Biochemist: A lone phenylalanine, in a loop just beyond two helical tyrosines, marks the site on our target, a DUF6998 domain-containing protein from Flavobacteriales.

The target sequence is: MKHLKDTLKTLLEISADLENRYKKYGRKFTLDGHLFGSIGEVYAANKFKLTLEKSSKEGYDALDKDGNQIQIKVTQKNSVGLRKKPQKLLVLKLNKQTLDFETKYFGDGAEPWDRANAVNSAGQRIITLTKLEAIKKGSP

The starting minibinder is: QSFDELLEELAQAYKALVDNGSTKKLKKKFYKLFKKAMKKANPSQKSIVKEIKSMAEQLFYFEKLQ

Here is the predicted structure of the unmutated complex.
Amino acid sequence: MKHLKDTLKTLLEISADLENRYKKYGRKFTLDGHLFGSIGEVYAANKFKLTLEKSSKEGYDALDKDGNQIQIKVTQKNSVGLRKKPQKLLVLKLNKQTLDFETKYFGDGAEPWDRANAVNSAGQRIITLTKLEAIKKGSP
Amino acid sequence: QSFDELLEELAQAYKALVDNGSTKKLKKKFYKLFKKAMKKANPSQKSIVKEIKSMAEQLFYFEKLQ
Repeated sequence: MKHLKDTLKTLLEISADLENRYKKYGRKFTLDGHLFGSIGEVYAANKFKLTLEKSSKEGYDALDKDGNQIQIKVTQKNSVGLRKKPQKLLVLKLNKQTLDFETKYFGDGAEPWDRANAVNSAGQRIITLTKLEAIKKGSP
Repeated sequence: QSFDELLEELAQAYKALVDNGSTKKLKKKFYKLFKKAMKKANPSQKSIVKEIKSMAEQLFYFEKLQ
């Protein structure tokens, strides 16, 4: 965990430097959500003892020790999008000031799926972190 | 050596390229660490390693424009 946090800090510092140095070319060096998602998955696997799936197959990102399929969502915002009904759902929020991941939800996937908004034009059902926290009452 | 340690070394090798310019020696060290990290990585970890490589290669492109 310490090394992963240090790596994230290093990449953010580099990104800021390159954006300033090369801003005349109009190119972005910002870390995108894909990279944050991958870092969050590695964090989750370490913290919750998950086995990450080796293929980017639809449906789930990891297995727990009992073989339950986990969808992992990492966000810097106040909501996440679900493309498929998860068996279990893990939602992490990155705090960019502290570089900590906060667990916003970890439990059964059915209720978050049912309470998410209708499918949008991007094929996602959006659910807020506030709704996820309301669902999380004692369902580990 | 753990993947997390290899990843930090790779990030530091990338920082060295940024800070000192992309010399042949520094590029060689970076790609050596990239290959080591890719060998150790699971699929999500490979995604991180590939993104760092992509960022470094974008740097090399902008350096050529100078």

Structural biologist: All structures and binding changes here are computed predictions, not observations.

Biochemist: The first candidate changes V to Q at position 18, in binder helix 1. Valine contacts target I14 and L18, and its backbone hydrogen-bonds to R21. How is affinity affected?

Structural biologist: Predicted affinity decreases, and no reliable pose emerges. A polar amide probably suits those greasy neighbours poorly.

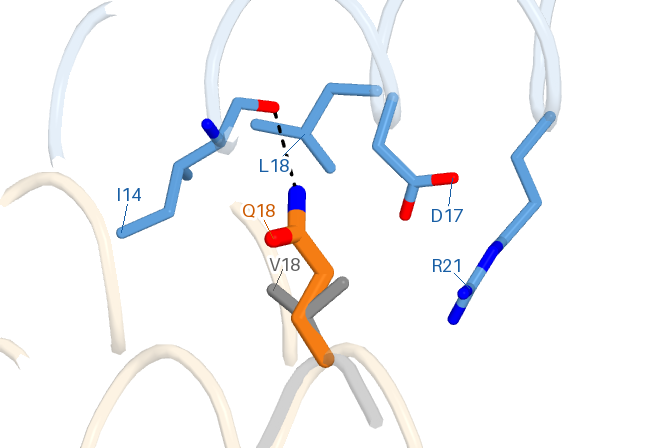
V to Q at position 18 near target I14, L18 and R21, with the old side chain gray, the new orange and target residues blue. The close-ups each come from a single predicted structure, whose polar contacts are dashed; the text follows the consensus of the predictions, so the two can differ.

Biochemist: Take D to L at position 4, E to L at 51 and F to W at 62. These touch, respectively, target H3; L35, near acidic D32; and Y22, Y25, R27 and F29. Is affinity better?

Structural biologist: No, it is predicted to be poorer. The pose is uncertain, and no single change can be blamed.

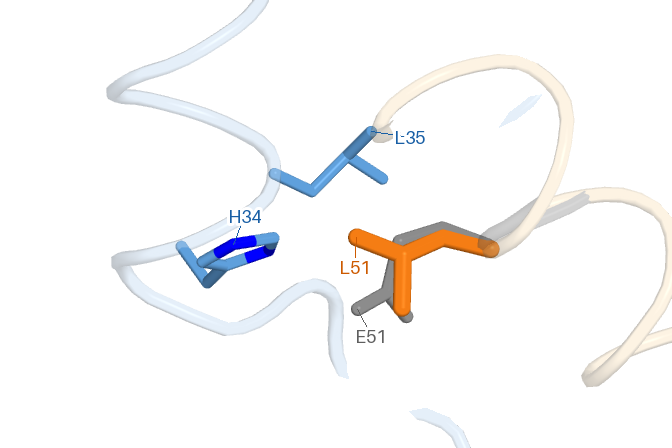
E to L at position 51, overlaid on the earlier pose, near target H34 and L35.

Biochemist: Does A to Y at position 11, against target T10, improve, impair or maintain binding?

Structural biologist: It likely impairs predicted binding. The binder has no dependable placement, perhaps because a ring cannot fit where a methyl group sat.

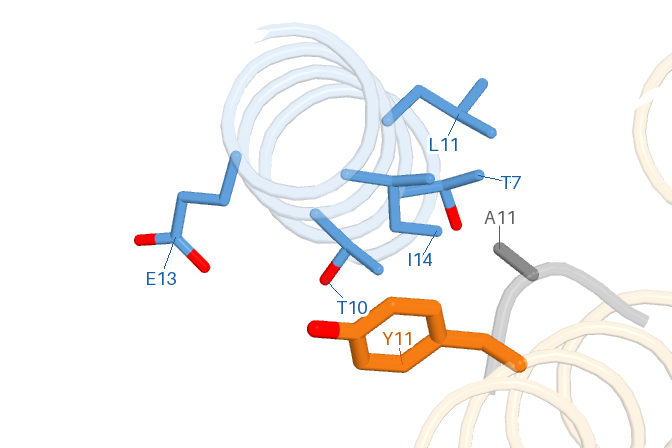
A to Y at position 11, near target T7, T10 and I14.

Biochemist: Consider L to A at position 7, K to I at 15 and S to R at 44. The leucine meets target T7, the lysine meets T10 and I14, and the serine hydrogen-bonds to E41. Stronger or weaker?

Structural biologist: The modelled complex weakens. Without a trustworthy pose, the contacts cannot explain why.

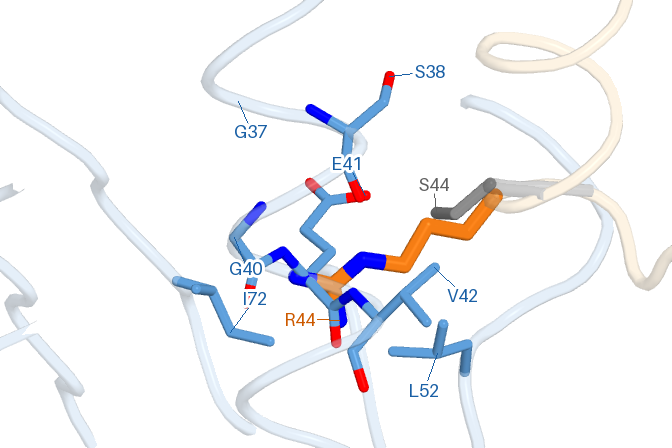
S to R at position 44, overlaid on the earlier pose, near target S38 and E41.

Biochemist: Does D to L at position 4 alone, beside target H3, tighten or loosen the modelled complex?

Structural biologist: It tightens it, and becomes the baseline. The leucine only grazes target H3, L4, T7, V42 and N46, while binder E8 trades hydrogen bonding to T7 for a bond to H3. Shedding a charge beside nonpolar residues may help.

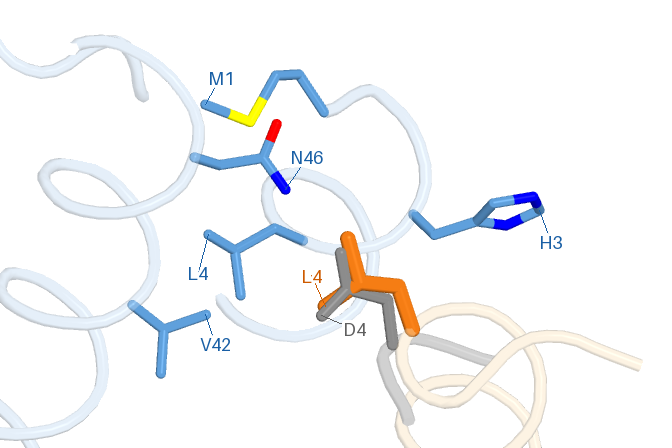
D to L at position 4, near target H3, L4 and V42.

Biochemist: Now E to Y at position 8, S to P at 44 and Q to R at 58. The glutamate bonds to target H3 and T7 but lies against acidic D6, the serine now touches L52, and the glutamine touches F29. Which way does binding move?

Structural biologist: Upward in the prediction, so all three join the baseline. Tyrosine rests against target D6 without charge repulsion, proline keeps the L52 contact, and arginine keeps F29 while hydrogen-bonding to the K28 backbone. Any of these might contribute.

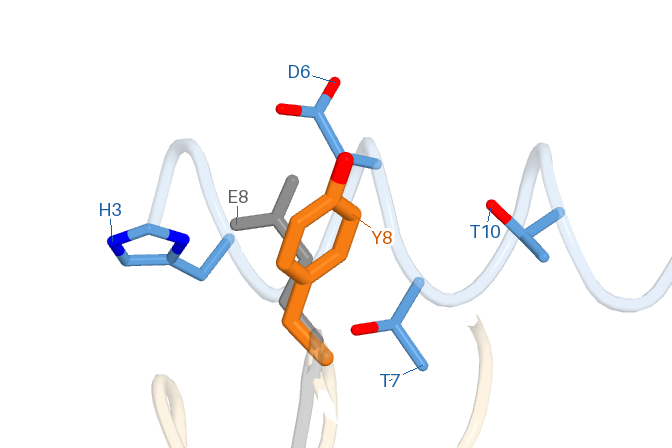
E to Y at position 8, near target H3, D6 and T7.

Biochemist: What is the effect of L to W at position 65, which just brushes target Y25?

Structural biologist: Nothing discernible in predicted affinity, so leucine stays. Tryptophan finds no lasting partner, suggesting a peripheral position.

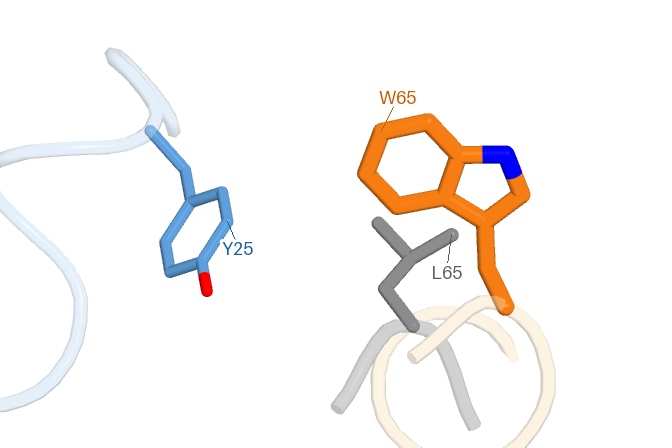
L to W at position 65, near target Y25.

Biochemist: Do V to I at position 18, against target I14 and L18, and I to V at 52, against L11, give better affinity?

Structural biologist: No, predicted affinity is far poorer, with no credible pose. Both changes are conservative, so precise fit may matter at one or both positions.

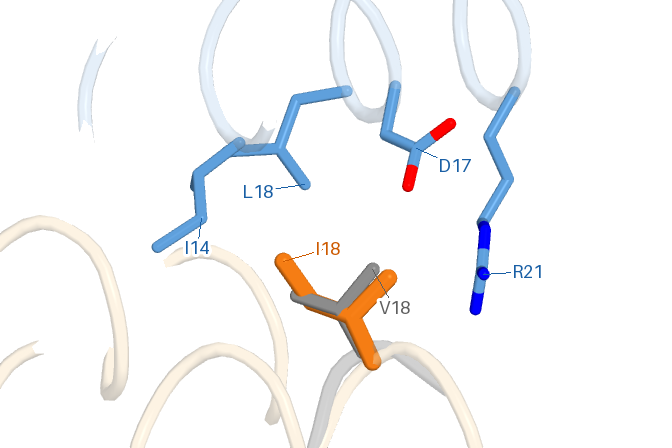
V to I at position 18, near target I14, L18 and R21.

Biochemist: How would you estimate P to G at position 43, in the binder loop touching target K54?

Structural biologist: It likely improves binding, by a large predicted margin, and enters the baseline. Glycine hardly reaches K54, but binder R58 and F62 gain contact with target K28, and F62 leaves R27. A more flexible loop may let helix 3 settle differently.

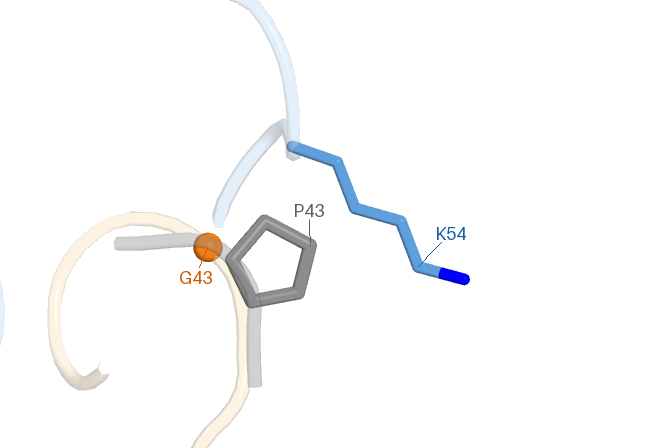
P to G at position 43, near target K54.

Biochemist: Next are Y to F at position 8, against target H3 and D6, and E to F at 51, against L35 and near D32. Do they strengthen or weaken the complex?

Structural biologist: They strengthen it in the model, and both are kept. Binder F8 retains its partners and adds a backbone hydrogen bond to target T7. Binder F51 covers target L31 and L35, while binder M55 and L59 gain contact with F29. Replacing a repelled acid with a ring against leucines plausibly helps, though neither change is isolated.

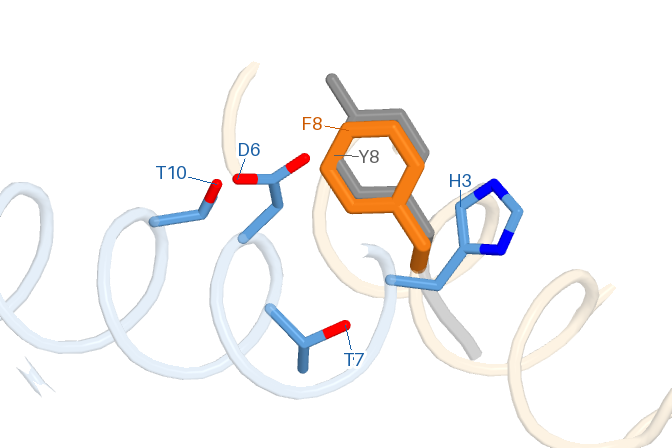
Y to F at position 8, near target H3, D6 and T7.

Biochemist: Does F to E at position 62, among target Y22, Y25, K28 and F29, tighten or loosen things?

Structural biologist: It greatly loosens the modelled complex, leaving the pose unresolved. A carboxylate presumably cannot replace a ring in this aromatic cluster, even with lysine nearby.

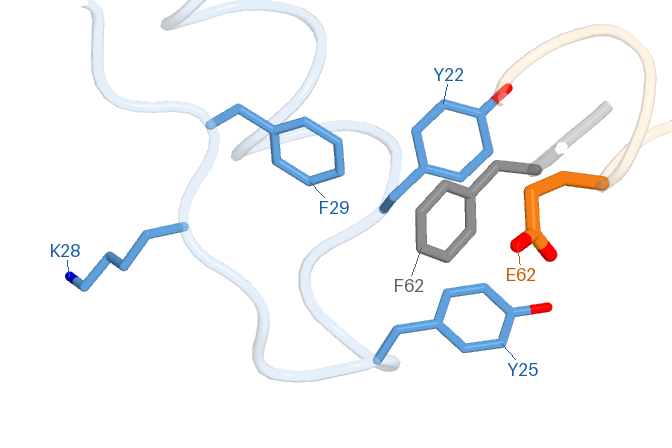
F to E at position 62, near target Y22, Y25, K28 and F29.

Biochemist: Take V to A at position 18, L to Q at 59 and F to H at 62. The valine meets target I14 and L18, the leucine L18 and F29, and the phenylalanine the aromatic cluster. Where does binding go?

Structural biologist: Sharply downward, by prediction, with no reliable placement. Each change removes hydrophobic surface, which may be the shared cost.

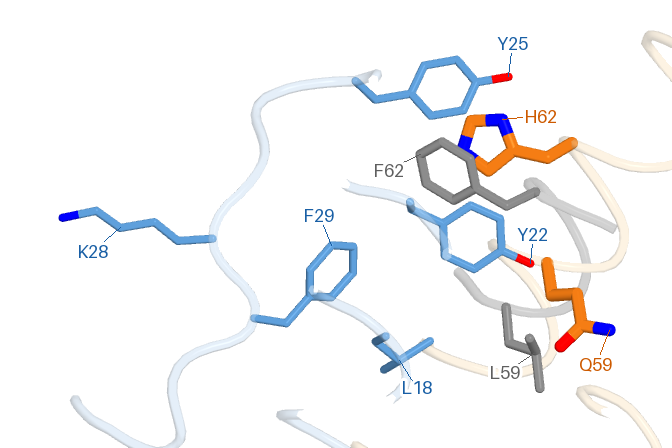
F to H at position 62 and L to Q at 59, near target L18, Y22, Y25 and F29.

Biochemist: Evaluate Y to P at position 14, I to E at 52 and F to L at 62. The tyrosine touches target L11 and I14, the isoleucine L11, and the phenylalanine its cluster.

Structural biologist: Predicted affinity falls steeply, and the pose is undefined. Proline could disrupt helix 1, and glutamate would put charge against a leucine, but the effects are inseparable.

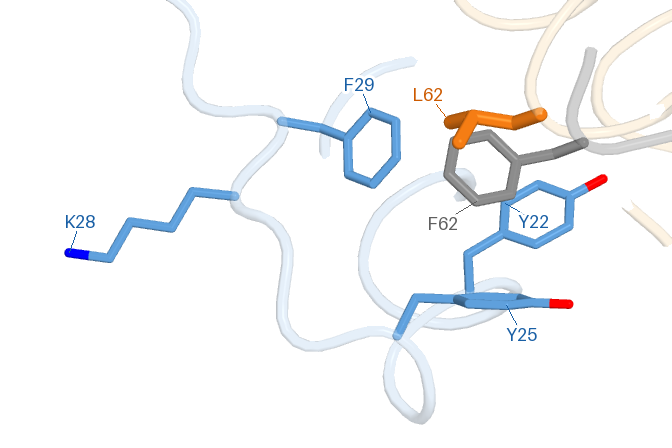
F to L at position 62, near target Y22, Y25 and F29.

Biochemist: Is affinity better with G to P at position 43, Q to G at 45 and F to M at 62? The glycine skims target E53 and K54, the glutamine skims V42, and the phenylalanine sits in the cluster.

Structural biologist: No, it is computed to be much poorer, without a convincing pose. Restoring proline undoes a large gain, though the other changes may also cost.

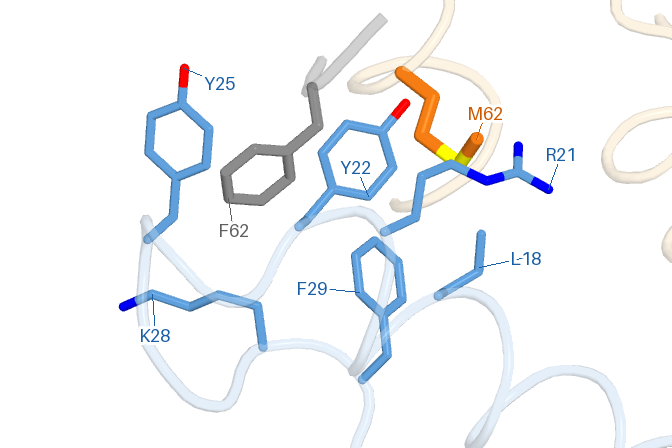
F to M at position 62, overlaid on the earlier pose, near target Y22, Y25 and F29.

Biochemist: Estimate F to L at position 8, F to A at 51 and F to L at 62. These rings contact target H3 and D6, L31 and L35, and the cluster, respectively.

Structural biologist: Predicted binding is likely impaired. Binder L8 keeps the same partners, but A51 scarcely reaches target L35, and L62 retains only Y22 and F29. Lost coverage is a plausible cause. A pose survives, so leucine at 62 alone probably does not explain the earlier collapse.

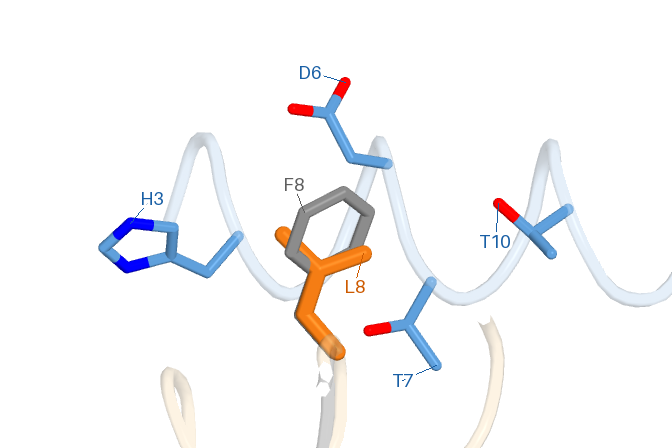
F to L at position 8, near target H3, D6 and T7.

Biochemist: What about Q to D at position 12, Y to M at 14 and K to L at 15? The glutamine hydrogen-bonds to target T10, the tyrosine meets L11 and I14, and the lysine meets T10 and I14.

Structural biologist: The modelled complex weakens greatly and has no dependable pose. Helix 1 may lose both its bond to T10 and its fit around I14.

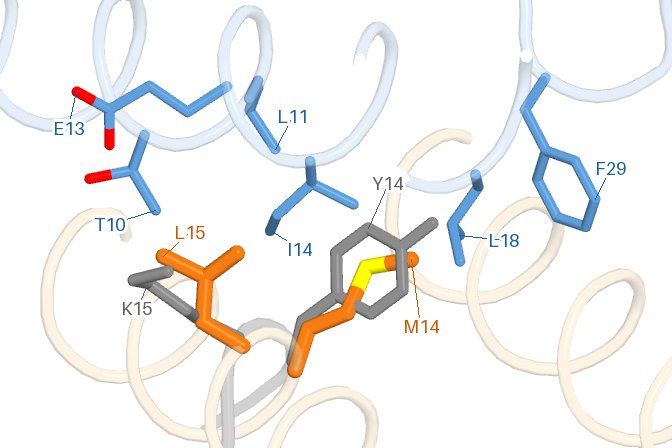
Y to M at position 14 and K to L at 15, overlaid on the earlier pose, near target T10, L11 and I14.

Biochemist: Consider Y to M at position 14, against target L11 and I14; I to D at 48, against L35, S38, I39 and V42; and F to D at 62, in the cluster. Tighter or looser?

Structural biologist: Much looser in the model, with no clear placement. Two acids facing largely nonpolar patches are plausible culprits, though methionine may contribute.

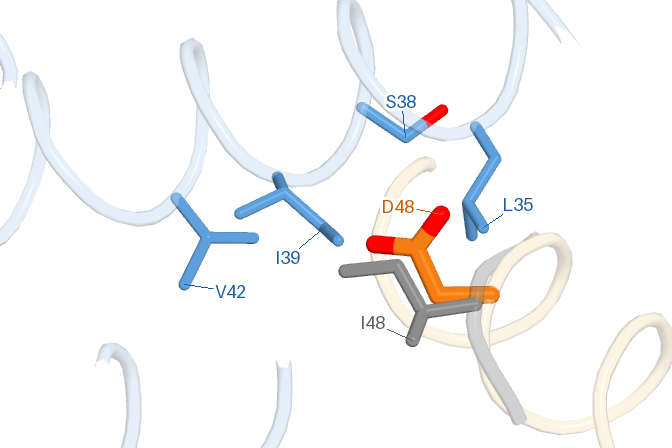
I to D at position 48, overlaid on the earlier pose, near target L35, S38, I39 and V42.

Biochemist: Which design is best overall?

Structural biologist: The baseline carrying L4, F8, G43, P44, F51 and R58. It has a confident modelled interface and far better predicted binding than the start.

Its sequence is: QSFLELLFELAQAYKALVDNGSTKKLKKKFYKLFKKAMKKANGPQKSIVKFIKSMAERLFYFEKLQ

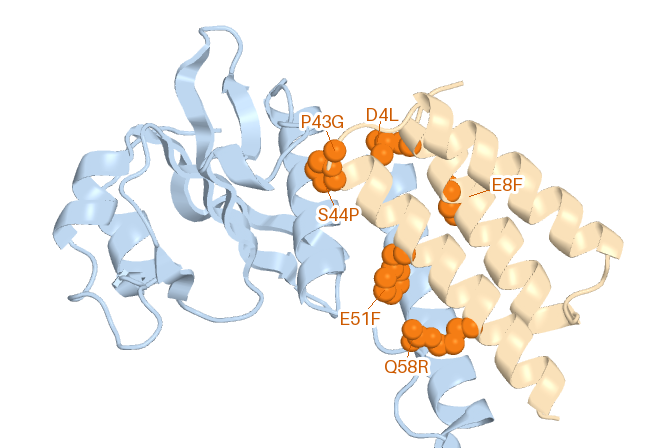
The final complex, with the target pale blue, the binder pale orange and side chains that differ from the start as orange spheres.

Biochemist: So what does this target want from a binder?

Structural biologist: The predictions favor two helices presenting closely fitted, mostly hydrophobic faces. On binder helix 1, that means leucine at 4, an uncharged residue such as phenylalanine at 8, small A11, and Y14 and V18 around target I14, with Q12 bonding to T10. On helix 3, binder I48, F51 and I52 cover target L35, L31 and L11, while M55, R58, L59 and F62 gather around target F29. Glycine is favored at binder position 43.

The predictions argue against bulk at 11, glutamine at 18, proline at 43 and acids at 4 or 62. Evidence against acids at 8, 48, 51 and 52 is less certain, because it comes only from combined changes.